# An antibody Fv and its interface with protein O74797

The starting design was an antibody Fv, a paired VH and VL domain, modelled against a patch of strands and loops on the protein with UniProt accession O74797. All structures and effects described here came from computation, and none was measured at the bench.

Target sequence: MGKFALNLNAELTGVKNLAPKDEESFYYAFKVQCSGCREIHDNAIEISRSETHSIPGSKGEANLIWTCKNCRKTCSFVIEGPFSPYNDSQETKKVLVLECRGCELVEFIPQGEWIANGAESNTLFDEIVLEDDWYDYDENASSEVSITNLEWSISKA

Starting design: VH: QLQLQESGPGLVKPSETLTLTCTVSGGSISSSSYYWVWIRQPPGKGLEWIGSIYHSGFTYYNPSLKSRVTVSVDTSKNQFSLKLNSVAATDTALYYCARYIGWQFTGNSYFDYWGQGTLVTVSS VL: QSALTQPASVSGSPGQSITISCTGTSKDVGRYHYVSWYQQHPGKAPELMIYDVSNKPSGVSDRFSGSKSGNTASLTISGLQAEDEADYYCSSFAGRYNWVFGGGTKLTVL

Modelled complex:
Amino acid sequence: MGKFALNLNAELTGVKNLAPKDEESFYYAFKVQCSGCREIHDNAIEISRSETHSIPGSKGEANLIWTCKNCRKTCSFVIEGPFSPYNDSQETKKVLVLECRGCELVEFIPQGEWIANGAESNTLFDEIVLEDDWYDYDENASSEVSITNLEWSISKA
Amino acid sequence: QLQLQESGPGLVKPSETLTLTCTVSGGSISSSSYYWVWIRQPPGKGLEWIGSIYHSGFTYYNPSLKSRVTVSVDTSKNQFSLKLNSVAATDTALYYCARYIGWQFTGNSYFDYWGQGTLVTVSS
Amino acid sequence: QSALTQPASVSGSPGQSITISCTGTSKDVGRYHYVSWYQQHPGKAPELMIYDVSNKPSGVSDRFSGSKSGNTASLTISGLQAEDEADYYCSSFAGRYNWVFGGGTKLTVL
């Protein structure tokens, strides 16, 4: 069992408060390594705050219960606390914490829709896709905006 | 052996709500390893995933249909249901229910049992 | 419109091998190892032939095999037989419990 931090470093131009569009229903995708057999799985798992499952043999609950295909060990994942909106352009910041049992997080996949505001204008951008660099135009600021050079990393929290 | 059977009206008028029920026999809908799924096939066209439900009530929907679709489960009747609001001619299709084993249970992901399908025609 | 691209039809003679392609994107076929193939005879429900790209459920002939490279999955049928004449659909997981299907391929055995 261990806590893992998801960290982000990105170049923000003209935007602030980068976060998942609807955090309650957002699915965080991670590649994992089983702690029992050490297999790194090709397919990512997907974890949402909206799902709650009983942990077998326990009174506890998790957001995902997952079985390793290779060794059949059961793993559990709990999202701990809210996503922290990212604001510190070109600085590495912790944005999410997960408690994992039986598996380790090894890679984050930034799928889904993200939300941000114009840095000075507060223009809403709520259809942001981060699987590649993102570019748009802020009509209220009469300027181009972007989120680029995304570097996601995972550390022990 | 597990069997799935769709039931519901074969004809629905435009703008009305389509309701279909799938009855599961030879197995339990409350089984922890499976999702219960609706898939449709317009005449002469390919398959389209509509939505899925876990026996606890968690639902997952095709984004293109999400605003009009509701999937529900009744574990006491061993049934799950589809509601599709505001139907149009483009919703005419053969509707299947199916069983899905999810990646979190075995590391595999596929639809292993299908009903025979029920034709729904949307016509005024 | 299907999210996965398959040829509309393929044909072959008894005893030949054929391959059906299924092209997706880096967000489905290219990302996930959850690709499956279904056989559908006229008037029948689809039947699982291949799951997880290349695995066969019990009872499926060794003549059927699956693979993928990049964003394209392939179903290969060797030693074609008359009963192989059917429609074939690929499917891929697309994240967040979304599935996409190909438009289907009609296989004709000449």

Residues are numbered sequentially along each chain, without an antibody numbering scheme, and binder residues are marked VH or VL.

CDR-H3 lay against the target strands carrying Ile45, Glu46, Leu64, Trp66 and Thr67, while CDR-H2 met the target loop from Glu51 to His53. On the VL side, CDR-L1 reached target Asn43, Glu46, Gln111 and Glu131, CDR-L2 met target Lys69, and CDR-L3 sat against target Tyr27 and Glu46. Each mutant was made from the best design so far, called the incumbent, and compared with it.

## The VL loops and CDR-H2

VL R96W, in CDR-L3, was predicted to be strongly deleterious. The arginine had rested against target Tyr27 and formed a backbone hydrogen bond with target Glu46. With tryptophan in its place, the complex could not be modelled reliably, so no new contacts could be assigned. A broad, rigid indole may have fitted poorly where a slender, flexible side chain had lain. The starting design remained the incumbent.

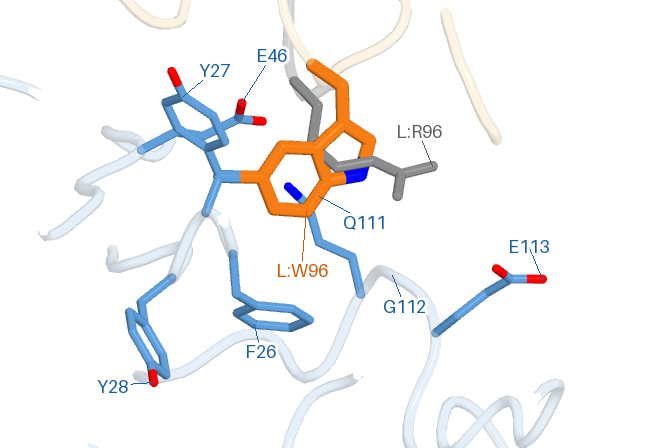
VL R96W is shown near target Tyr27, Glu46 and Gln111, with the old side chain in gray, the new one in orange and target residues in blue. Each close-up shows one of several predicted models, with close polar atoms joined by dashes; the discussion ignores those that don't recur across predictions.

In CDR-L1, VL R31H was expected to hurt badly. VL Arg31 had made a salt bridge with target Glu131 and a hydrogen bond to target Gln111, whereas the mutant's placement on the target was uncertain. Histidine is shorter and mostly uncharged at neutral pH, so it probably supplied neither the reach nor the charge. Arginine was retained.

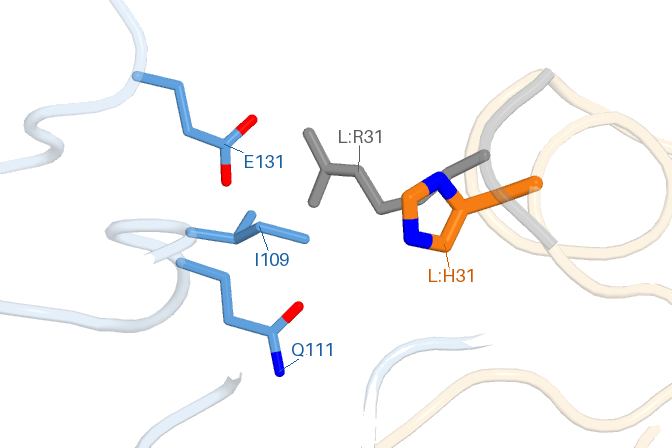
VL R31H is shown with target Ile109, Gln111 and Glu131.

The CDR-H2 mutation VH F58H was predicted to be roughly neutral. Phenylalanine had lain across target Glu51, Thr52 and His53. Histidine instead touched target Ser50 and hydrogen-bonded to its backbone and to target Glu51. Elsewhere, VH Tyr54 and VH Gln104 gained packing, but some VL contacts disappeared, including the salt bridge from VL Asp52 to target Lys69. The gains and losses may have cancelled, and the mutation was not adopted.

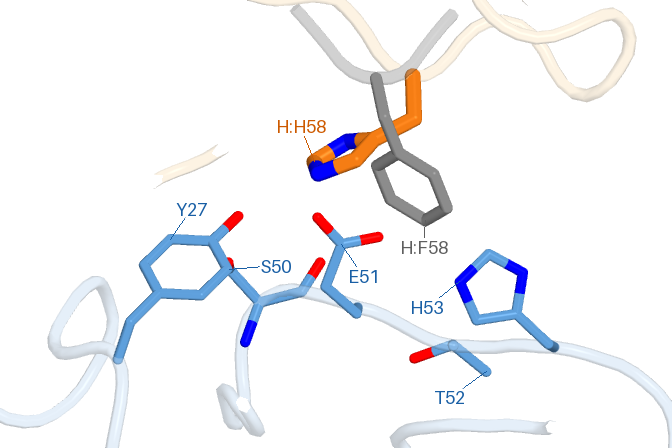
VH F58H is shown beside target Tyr27 and the loop from Ser50 to His53.

For VL Y32M, the predicted effect was severely deleterious. This CDR-L1 tyrosine had hydrogen-bonded to target Glu46 and Gln111, linking a strand to a loop. The methionine mutant gave no trustworthy arrangement of the complex. Loss of the hydroxyl was a plausible cause, although the aromatic ring was removed along with it. The incumbent stood.

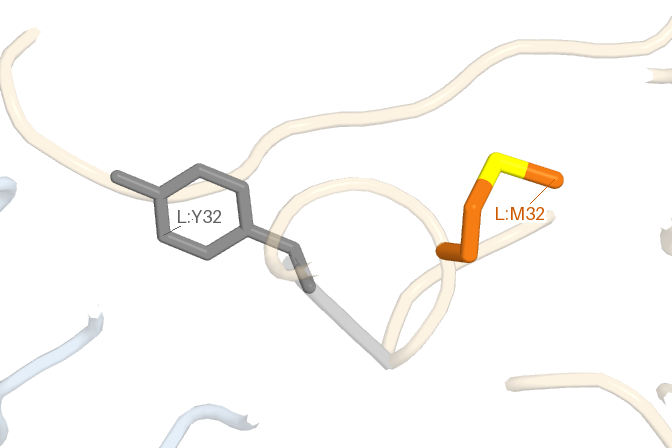
VL Y32M is shown with the old binder superimposed on the new pose.

VH F58R was expected to help, and this mutant became the incumbent. Where phenylalanine had offered only packing, arginine formed a salt bridge with target Glu51 and hydrogen bonds to target Tyr27 and Ser50. VH Gln104 also settled against target Leu64 and Trp66. Histidine at VH position 58 had brought hydrogen bonds and the same extra packing without a net benefit, which suggested that arginine's charge and reach made the difference.

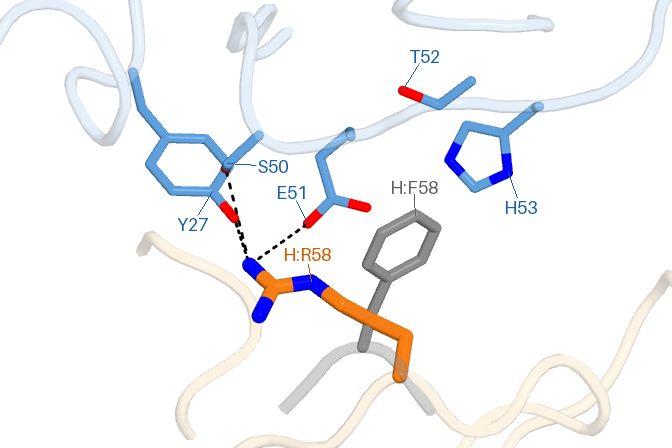
VH F58R is shown with target Tyr27, Ser50, Glu51, Thr52 and His53.

## CDR-H3 and the contact with target Asn43

VH G107K, in CDR-H3, was predicted to be highly deleterious. Glycine had only grazed target Lys69, and the mutant had no well-defined position on the target. A lysine here might have crowded the loop, repelled target Lys69 or disfavored a backbone shape that glycine adopts easily. The contacts could not distinguish these possibilities, and glycine stayed.

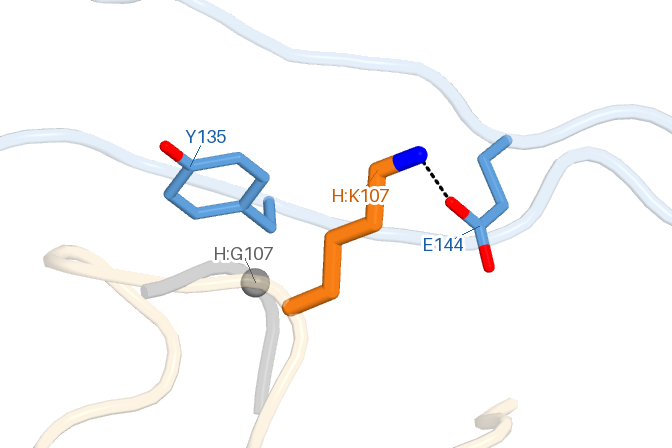
VH G107K is shown with target Tyr135 and Glu144, the old binder overlaid on the new pose.

The CDR-L1 mutation VL Y34S was expected to hurt greatly and was discarded. The tyrosine had leaned on target Asn43, but no dependable model of the complex emerged with serine. Serine keeps a hydroxyl while giving up the ring and most of the length, so it probably could not fill the same space.

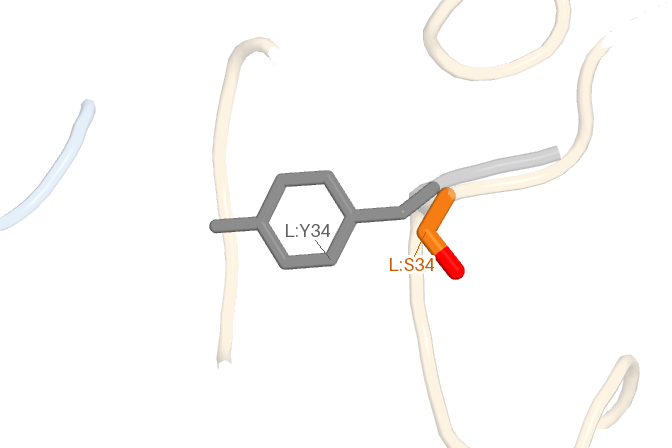
VL Y34S is shown in an overlay of the old binder on the new pose.

With VH W103R, the prediction was again strongly deleterious. The tryptophan had covered target Ile45, Glu46, Leu64 and Trp66, a largely hydrophobic surface on the strands. The arginine mutant could not be placed with confidence. Although arginine could in principle pair with target Glu46, it was probably a poor substitute for a broad nonpolar ring. The incumbent was unchanged.

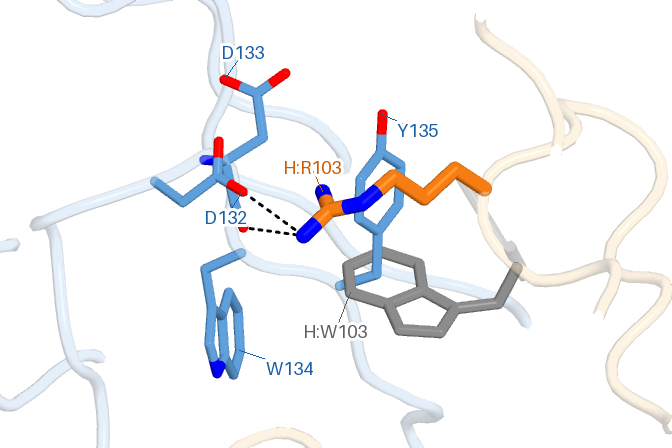
VH W103R is shown with target Asp132 to Tyr135, the old binder superimposed on the new pose.

## CDR-L3 and CDR-L1 around target Glu46 and Asn43

VL F93Y was predicted to be beneficial. In CDR-L3, phenylalanine had packed against target Glu46, and tyrosine preserved that contact while adding a hydrogen bond to the same residue. VL His33 lost some packing against target Asn43. The gain most likely came from placing a hydroxyl on a ring already next to a polar partner. The mutation joined VH F58R in the incumbent.

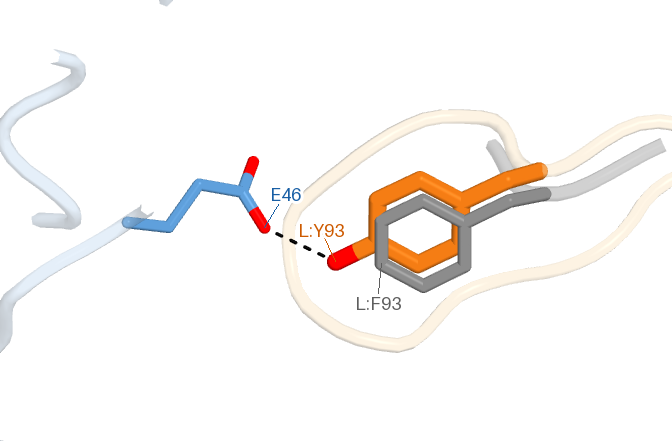
VL F93Y is shown with target Glu46.

The double mutant VL K27N/Y34Q was expected to hurt predicted binding severely. VL Lys27 had formed a salt bridge with target Glu131, and VL Tyr34 had contacted target Asn43. The new complex was too uncertain for its contacts to be read. Neither mutation was tested alone, although the earlier serine mutant made loss of the VL Tyr34 ring a reasonable suspect. Neither was carried forward.

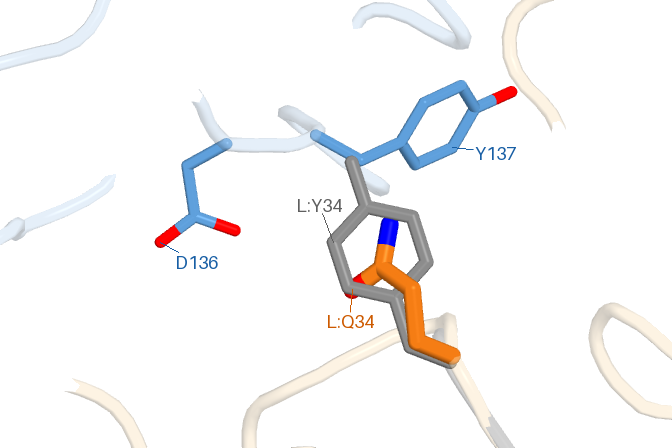
VL Y34Q is shown with target Asp136 and Tyr137, the old binder overlaid on the new pose.

Another CDR-L1 pair, VL K27L/H33S, was expected to help. Leucine gave up the lysine's salt bridge and merely brushed target Glu131. Serine kept the backbone hydrogen bond that histidine had made with target Asn43 and added a side-chain hydrogen bond to it. A small polar residue may have suited that spot better, but the benefit could be assigned only to the pair. In this setting the VL Lys27 salt bridge appeared dispensable, and both mutations entered the incumbent.

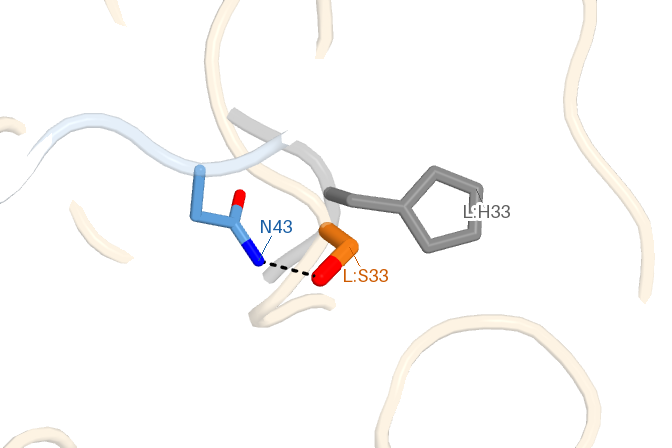
VL H33S is shown with target Asn43.

## The CDR3 loops on the target strands and target Tyr27

VH W103V was predicted to be deleterious by a wide margin. Valine made no consistent contact with the target, abandoning the surface of target Ile45, Glu46, Leu64 and Trp66 that tryptophan had occupied. Its neighbors changed partners too: VH Gln104 gained a hydrogen bond to target Glu46, while VH Phe105 and VH Asn108 lost theirs to target Arg72 and Lys69, respectively. Taken with the arginine mutant, this suggested that neither length nor hydrophobicity alone could replace the large, flat indole. Tryptophan was kept.

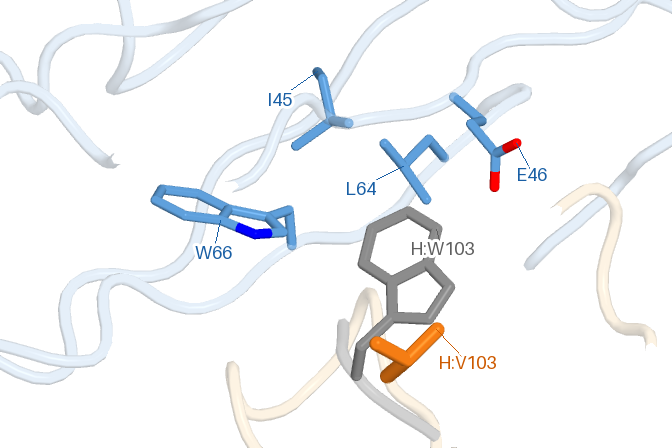
VH W103V is shown with target Ile45, Glu46, Leu64 and Trp66.

At the next position, VH Q104Y was expected to hurt a great deal. Glutamine had lain against target Leu64 and Trp66, with a main-chain hydrogen bond to the backbone of target Thr67. Tyrosine still made a backbone hydrogen bond with target Thr67, but it packed against target Pro56 and Ile65 and bonded to the backbone of target Ser54. Meanwhile VH Trp103 gained a main-chain bond to target Thr67 and lost its packing against target Ile45, Glu46 and Leu64. The new contacts apparently came at the price of displacing the tryptophan, and the mutant was set aside.

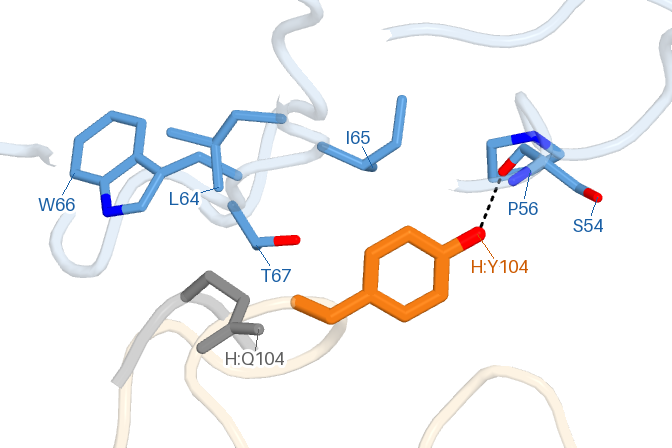
VH Q104Y is shown with target Ser54, Pro56 and Leu64 to Thr67.

For VL Y97H, in CDR-L3, the prediction was deleterious. Histidine rested against target Tyr27 just as tyrosine had, so the local contact did not explain the result. Elsewhere, VH Arg58 gained packing against target Ser50 but lost its hydrogen bond to target Tyr27, and VH Tyr60 and VH Gln104 lost packing against target Glu51 and Leu64, respectively. The larger ring may have helped to seat these VH residues. The incumbent kept its tyrosine.

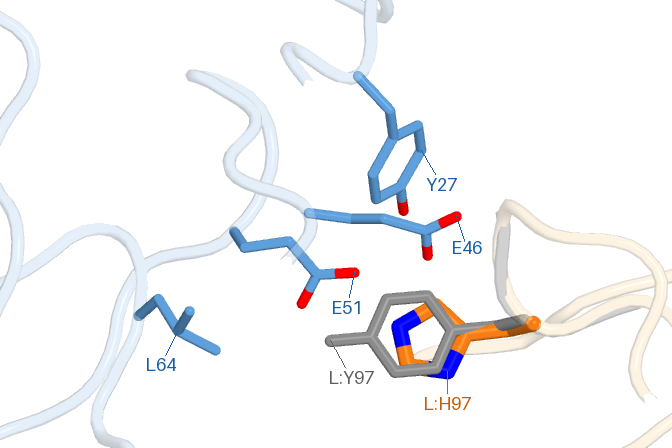
VL Y97H is shown with target Tyr27, Glu46, Glu51 and Leu64.

## The whole interface

The best design overall combined VH F58R with VL K27L/H33S/F93Y. It was predicted to be far better than the starting design, and its interface was modelled with confidence.

Final design: VH: QLQLQESGPGLVKPSETLTLTCTVSGGSISSSSYYWVWIRQPPGKGLEWIGSIYHSGRTYYNPSLKSRVTVSVDTSKNQFSLKLNSVAATDTALYYCARYIGWQFTGNSYFDYWGQGTLVTVSS VL: QSALTQPASVSGSPGQSITISCTGTSLDVGRYSYVSWYQQHPGKAPELMIYDVSNKPSGVSDRFSGSKSGNTASLTISGLQAEDEADYYCSSYAGRYNWVFGGGTKLTVL

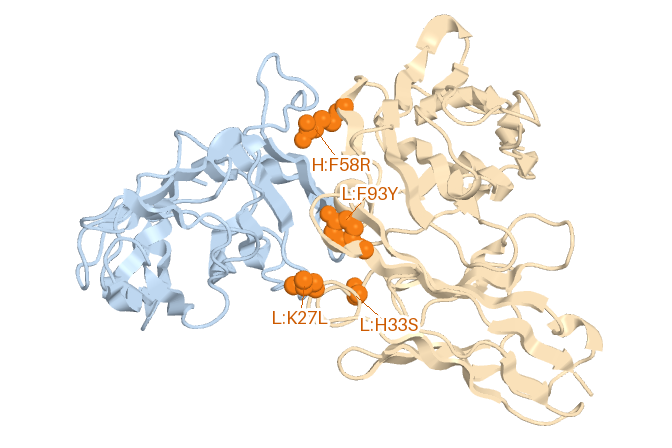
The final complex is shown with the target in pale blue, the binder in pale orange and the side chains that differ from the start as orange spheres.

Against this target, the predictions favored a large aromatic residue, VH Trp103, on the hydrophobic strand surface, with glutamine beside it at VH 104 and glycine at VH 107. Around that center they favored partners for the target's acidic residues: VH Arg58 for target Glu51, VL Arg31 for target Glu131, and the hydrogen-bonding VL Tyr32 and VL Tyr93 for target Glu46. VL Arg96 and VL Tyr97 were preferred against target Tyr27. At target Asn43 the preferred residues were VL Tyr34 and the small, polar VL Ser33, the latter tested only together with VL Leu27.

The models argued against shrinking the rings at VH 103, VL 34 and VL 97, removing the tyrosine at VL 32, trading the arginines at VL 31 and VL 96 for rings, and putting a positive charge at VH 103 or VH 107. They also disfavored a bulky aromatic at VH 104, where new contacts seemed to cost the neighboring tryptophan its place.